# Side-chain swaps in a minibinder against an eL8/eL30/eS12/Gadd45 domain protein

The target was a ribosomal protein eL8/eL30/eS12/Gadd45 domain-containing protein from unclassified Candidatus Bathyarchaeota.

Target sequence: MDVEKVIKSADTSGRMFLGSKKAMDAAKSGRAVVLILSSNCPPKTVNSVQRHAHLSNIPVCIYPSTSADLGMICGKPFSVSAVTIRSLSDQGLLQALERERDLAPEERK

Starting binder: NNPLSAAEIRAYVTEFLRFILSEFRNEVEEAEEEEPLSEEAKRARLRAMLESQIPVLFRFLRAQQ

Structure prediction before any mutation:
């Protein structure tokens, strides 16, 4: 999945939130189409977010670089370890996310 | 050359400072659920947070040139 394309699409629509607290809230409530975590996101946070997101059928994508790099992608002058995408208008990106959800990523491990 | 305007730099620095204050408050609140922190302990946490994030701010600003 191209994380930069997803973030740019969601940012244009205003349907993106930043931070681990927002990501955890979304994972618990089911109010997201995807959650994105940086590679250096604390393991406790990753495990908890993945667990709740699985129960809510929300795909979790690991961005393959640091929270500083993810922050730069988000246009922020600080580190971002977690991004919540609430909705996307791009049907191709949305369809790709639905395909990932159907594959049950945690079972693939 | 297309350097950032003073207003753009101010906006990014303001956003950075708001982030730092929010994260500092959250970290202190979480830590104090277990035991109170001294003022020196709070200062040390803020200093560590700034040390980790100021380089991120400067890297970001350079990238916006």
């Amino acid at each position: 999945m191209d994380v930069e394309k997803v973030i740019k699409s969601a940012d244009t629509s205003g349907r993106m939130f930043l931070g681990s607290k927002k990501a955890m809230d979304a994972a618990k409530s089911g109010r997201a189409v995807v959650l994105i975590l940086s590679s250096n996101c604390p393991p406790k946070t990753v495990n908890s977010v993945q667990r709740h997101a699985h129960l809510s059928n929300i795909p979790v994508c690991i961005y393959p670089s640091t929270s500083a790099d993810l922050g730069m992608i988000c246009g922020k002058p600080f580190s971002v370890s977690a991004v919540t995408i609430r909705s996307l208008s791009d049907q191709g990106l949305l369809q790709a996310l639905e395909r990932e959800r159907d594959l049950a990523p945690e079972e693939r491990k | 050359n297309n350097p950032l305007s003073a207003a753009e730099i101010r906006a990014y620095v303001t956003e950075f400072l708001r982030f730092i204050l929010s994260e500092f408050r959250n970290e202190v609140e979480e830590a104090e659920e277990e035991e109170p922190l001294s003022e020196e302990a709070k200062r040390a946490r803020l200093r560590a947070m700034l040390e980790s994030q100021i380089p991120v701010l400067f890297r970001f600003l350079r990238a916006q040139q």

Every structure and outcome here was computed, and no binding measurements were involved.

## Round 1: Y12F

Y12, in the binder's first helix, rested against target P77. Removing its hydroxyl left predicted affinity essentially unchanged. Phenylalanine kept the proline contact, suggesting that the ring was sufficient. The starting design remained the parent, the best design so far and the basis for the next swap.

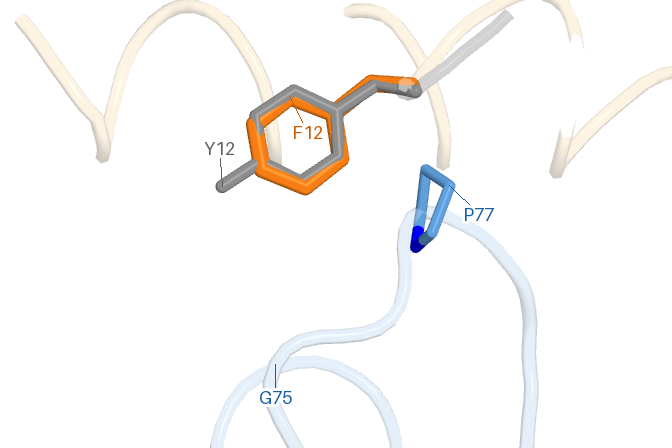
Y12F near target G75 and P77, with the old side chain gray, the new one orange and target residues blue. Here and below, any dashes link polar atoms that lie close in one sampled model; only those that persist from model to model count as bonds in the text.

## Round 2: F60R

In the binder's second helix, F60 lay across target M72, G75, K76 and P77. With arginine there, predicted affinity decreased sharply. R60 reached the same residues, but binder V56 lost target A68, and binder R59 and A63 lost M72. A flexible, charged chain was probably a poor substitute for a ring on this largely nonpolar patch.

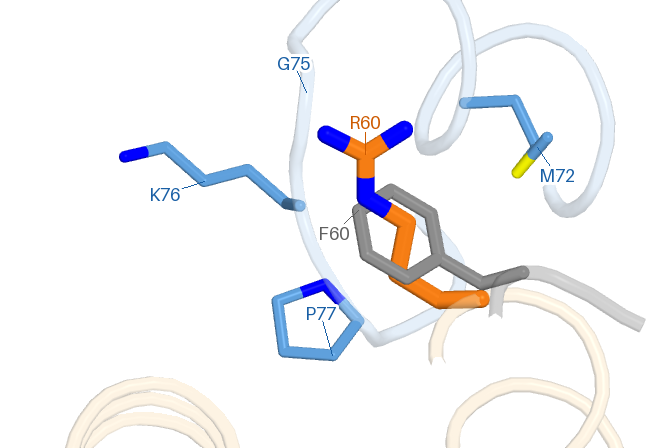
F60R with target M72, G75, K76 and P77.

## Round 3: N26F

N26, in the first helix, had no consistent contact with the target. The phenylalanine variant outperformed the parent in silico. F26 settled against target S20, K21 and M24, whose methionine and lysine chains offer nonpolar surface, and this added packing plausibly explained the gain.

The binder also shifted: its F16 reached target F78 and its F19 reached L18 and G19, while its V56 left A68 and its R59 left D69 and M72. N26F was carried forward.

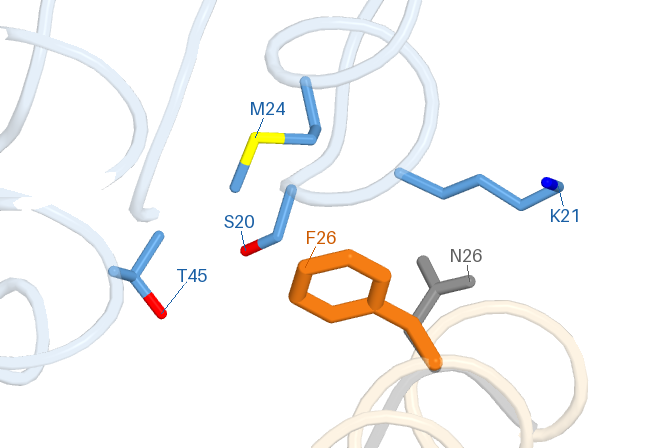
N26F with target S20, K21, M24 and T45, the old binder overlaid on the new pose.

## Round 4: Q53N

Q53, in the second helix, leaned on target S79 and hydrogen-bonded to its backbone and side chain. Shortening it to asparagine made no clear difference to predicted affinity. N53 kept only the backbone bond, while binder R59 regained its salt bridge to target D69. The other S79 contacts seemed dispensable, or their loss was offset. The parent kept Q53.

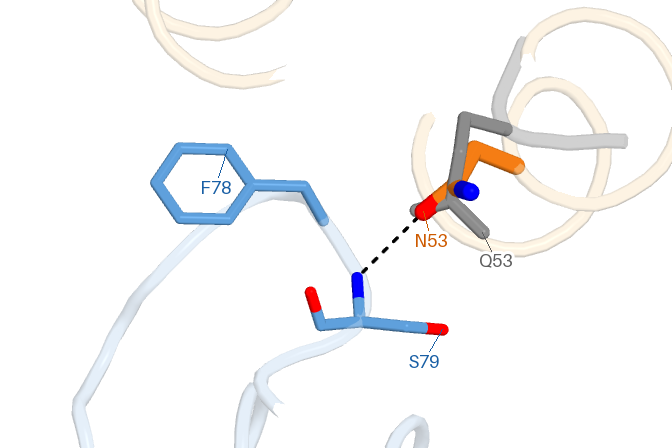
Q53N beside target F78 and S79.

## Round 5: V56I

The second helix's V56 touched target F78. Isoleucine performed on a par with it in silico. I56 met the same ring, so the extra carbon apparently fitted without adding anything useful. Valine stayed.

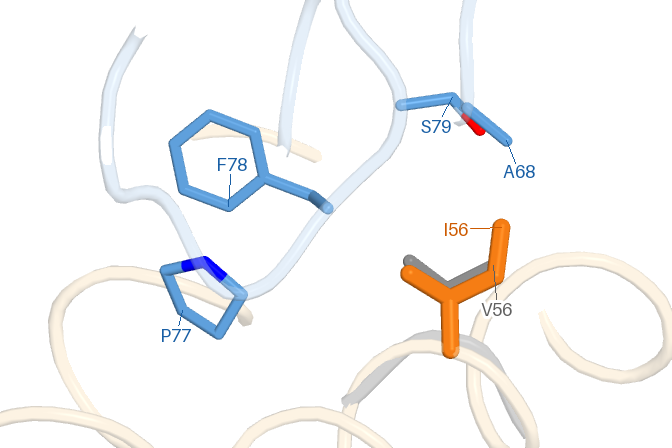
V56I with target A68, P77, F78 and S79.

## Round 6: F19W

F19, in the first helix, nestled against target L18, G19 and F78. Predicted affinity decreased with tryptophan. W19 kept those partners, but binder F16 lost F78, and binder E23 lost its contact with G19 and its bond to the S20 backbone. The larger ring may have displaced its neighbors, at a cost that renewed contacts along the second helix did not repay.

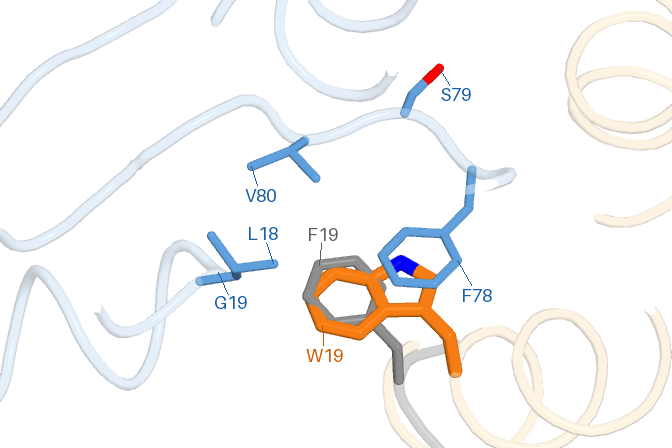
F19W among target L18, G19, F78, S79 and V80.

## Round 7: E23L

E23, in the first helix, lay against target G19 and S20, hydrogen-bonding to the serine's backbone and side chain. The leucine variant underperformed badly in silico. L23 made no lasting contact and the binder moved, pulling its F19 off target L18 and G19 and its F16 off F78. Leucine's side chain cannot form hydrogen bonds, so the swap probably removed a polar anchor.

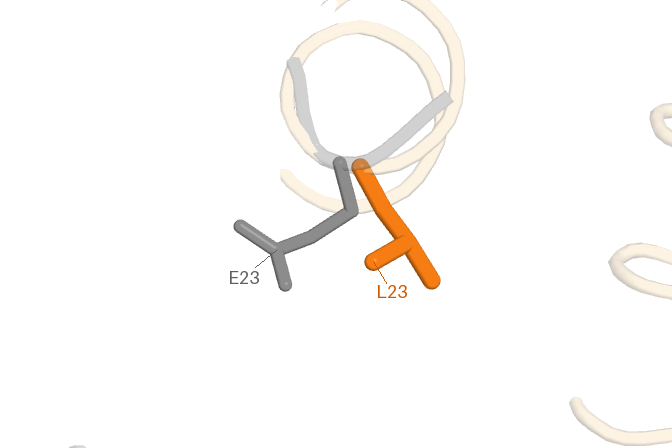
E23L, with the old binder overlaid on the new pose and no target residue close enough to draw.

## Round 8: F16K

The first helix's F16 contacted target P77 and F78. Lysine brought a large decrease in predicted affinity. K16 still touched F78 and hydrogen-bonded to the P77 backbone, while binder E30 gained a bond to target T45 and binder R59 regained D69 and M72. These contacts did not explain the drop, though placing a charge against nonpolar rings may have been costly.

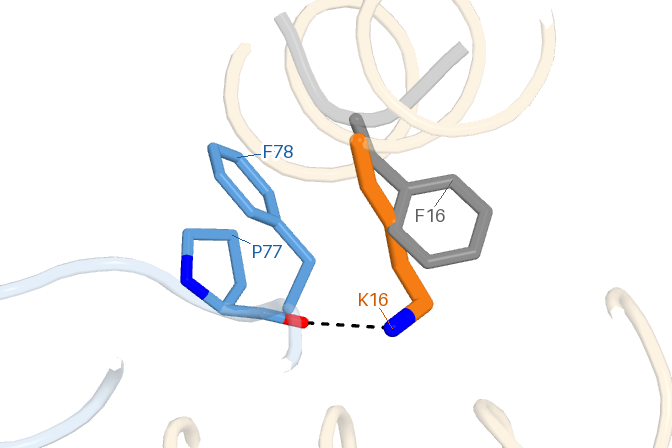
F16K beside target P77 and F78.

## Round 9: F16A

Binder F16, still against target P77 and F78, was next cut back to alanine. Predicted affinity increased. A16 touched only F78, and binder E15 lost its packing against target K76. Binder E30 bonded to target T45, while binder R59 engaged D69 and the A68 backbone.

The T45 and D69 contacts had also appeared with lysine, so they alone could not explain the gain. Perhaps a small, uncharged, helix-favoring residue let the binder seat more comfortably. The parent now carried N26F+F16A.

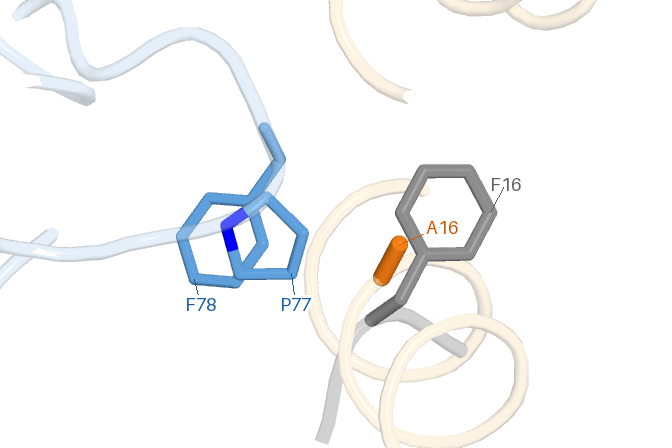
F16A beside target P77 and F78.

## Round 10: R59Y

R59, in the second helix, formed a salt bridge with target D69, bonded to the A68 backbone and lay along M72. Tyrosine underperformed arginine in silico. Y59 retained only the M72 contact, suggesting that arginine's charged, hydrogen-bonding tip mattered in this parent.

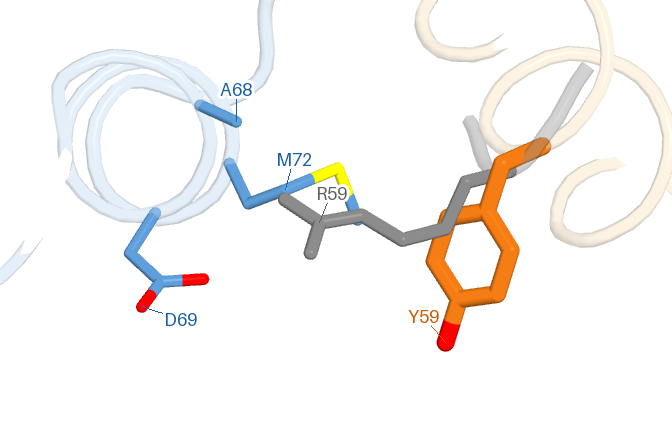
R59Y with target A68, D69 and M72.

## Round 11: F19K

Binder F19 sat against target L18, G19 and F78. When lysine replaced it, predicted affinity decreased steeply. The variant could not be placed reliably on the target, so its contacts were unknown. Burying a charge at this hydrophobic spot was a plausible cause.

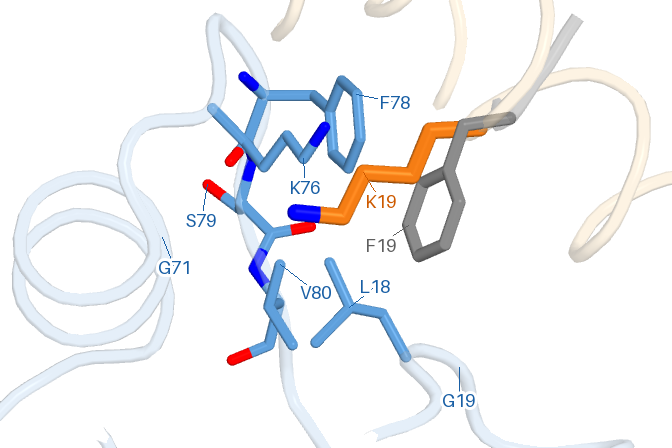
F19K overlaid on the parent's pose, with target L18, G19, G71, K76, F78, S79 and V80.

## Round 12: F60L

Binder F60 covered target M72, G75, K76 and P77. The leucine variant underperformed by a wide margin in silico. L60 kept M72 and P77 but missed G75 and K76, and binder R59 lost A68 and M72. Hydrophobicity alone seemed insufficient without the ring's broad, flat face.

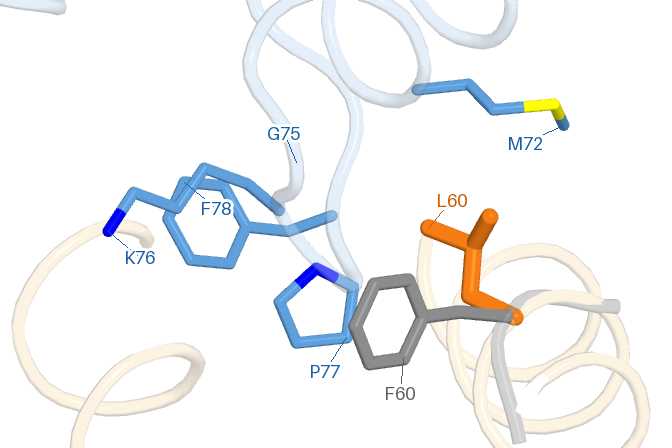
F60L with target M72, G75, K76, P77 and F78.

## Round 13: Y12F

Binder Y12 still rested on target P77 when this swap was repeated in the newer parent. Predicted affinity held steady. F12 preserved the contact, again suggesting little role for the hydroxyl, and tyrosine was retained.

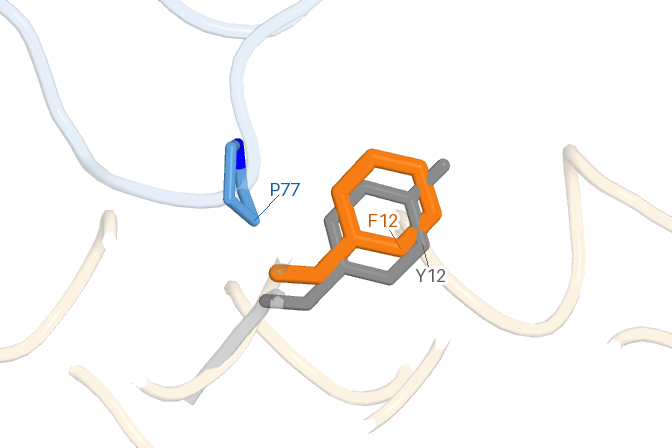
Y12F beside target P77.

## Round 14: F19I

Isoleucine was tried in place of binder F19, which bridged target L18, G19 and F78. It greatly underperformed in silico. I19 touched only F78, probably lacking the reach to span the site. Alongside the tryptophan and lysine results, this pointed to a need for both nonpolar character and a close fit.

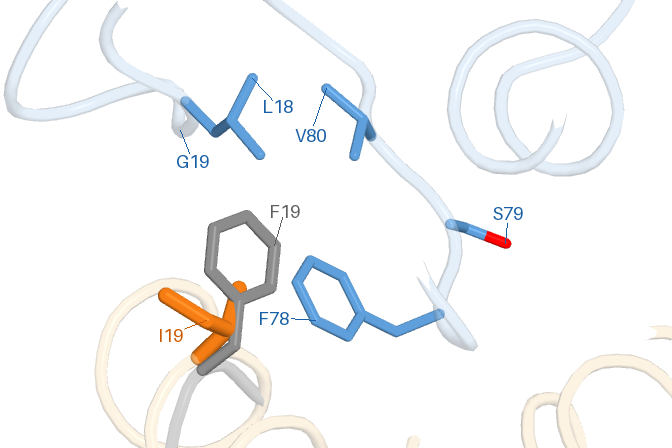
F19I among target L18, G19, F78, S79 and V80.

## Round 15: Q53N

Binder Q53, bonded to the backbone and side chain of target S79, was shortened in the newer parent. The two designs were about level in silico. N53 kept the backbone bond alone, and binder E30 lost a backbone hydrogen bond to target K44. Neither loss seemed to matter much. Glutamine stayed.

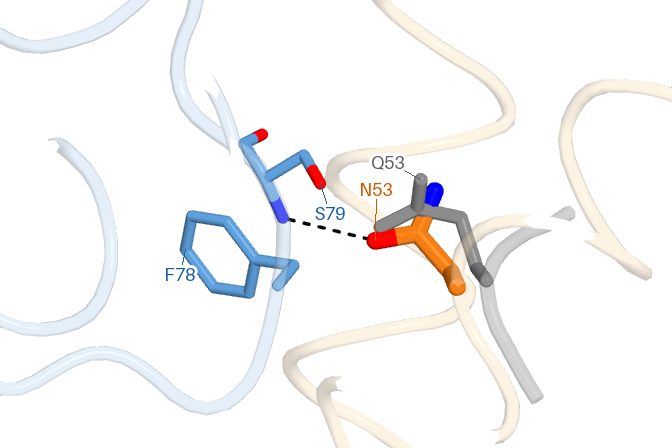
Q53N beside target F78 and S79.

## Round 16: F60D

Aspartate replaced binder F60, the ring spanning target M72, G75, K76 and P77. The decrease in predicted affinity was large, and no trustworthy binding arrangement emerged. Despite the nearby K76, a short acidic chain presumably could not make up for the lost aromatic surface.

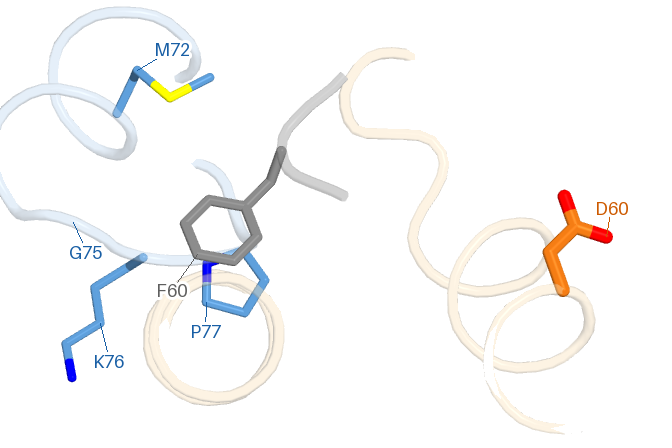
F60D overlaid on the parent's pose, with target M72, G75, K76 and P77.

## Round 17: V56L

Binder V56, against target F78, was changed to leucine. Predicted affinity decreased greatly. L56 left F78 for A68 and S79, binder A16 also lost F78, and binder R59 lost its polar links to A68 and D69. Since the equally large isoleucine had been tolerated in an earlier parent, shape was the likelier problem: leucine branches one carbon farther from the backbone.

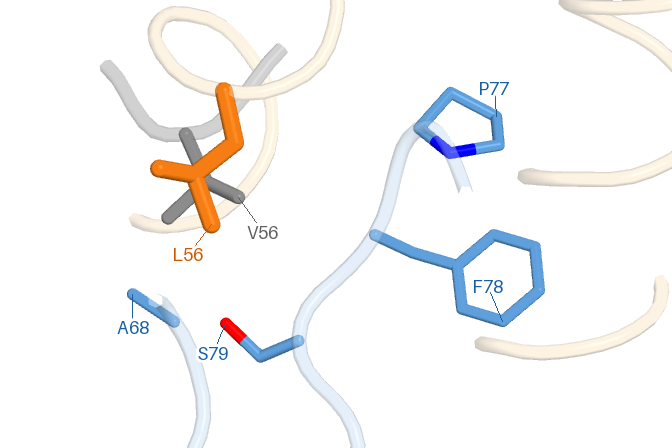
V56L with target A68, P77, F78 and S79.

## Round 18: V56T

Threonine, similar in shape but polar, replaced binder V56 at its contact with target F78. This variant underperformed in silico. T56 kept F78 and added packing and a hydrogen bond to S79, but binder E30 and R59 lost their bonds to target T45 and A68, respectively. The new bond apparently did not offset these losses and the polar group beside F78.

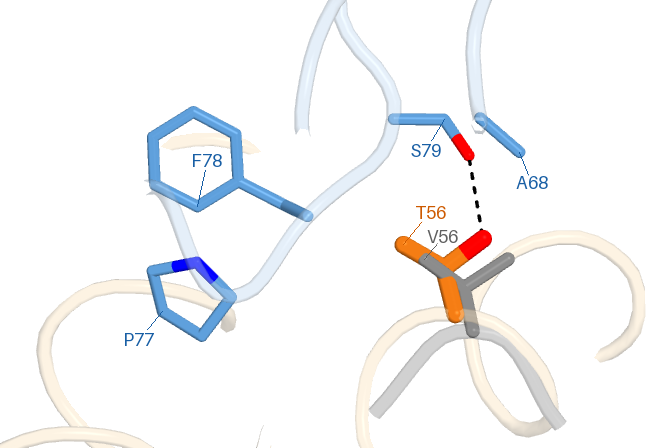
V56T with target A68, P77, F78 and S79.

## The resulting design

The best design was N26F+F16A, which far outperformed the starting binder in silico and had a confidently predicted interface.

Final binder: NNPLSAAEIRAYVTEALRFILSEFRFEVEEAEEEEPLSEEAKRARLRAMLESQIPVLFRFLRAQQ

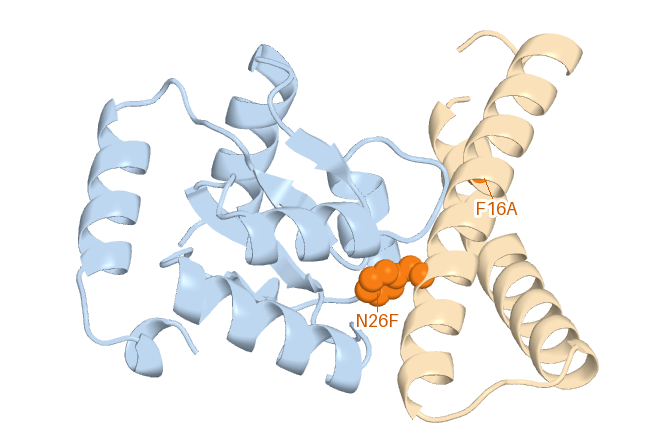
The final complex, with the target pale blue, the binder pale orange and the side chains changed from the start as orange spheres.

## What the predictions favor for this target

The predictions favored nonpolar packing around the target's G75–S79 loop and the nearby L18–M24 stretch. Phenylalanine was preferred at binder position 19, against L18, G19 and F78, and at 60, across M72 and G75–P77. Another at 26 extended the interface to S20, K21 and M24. Beside target F78, alanine suited position 16, and valine or isoleucine suited 56.

The favored polar anchors were binder E23, at target S20, and binder R59, at target D69 and A68. Binder position 12 accepted tyrosine or phenylalanine, and 53 glutamine or asparagine. Binder E15 and E34 formed salt bridges with target K76 and K44, respectively, and binder E30 bonded to K44 and T45, but none was varied.

The predictions argued against lysine at binder positions 16 and 19, charged or aliphatic replacements at 60, tryptophan or isoleucine at 19, leucine or threonine at 56, and giving up the charged groups at 23 and 59.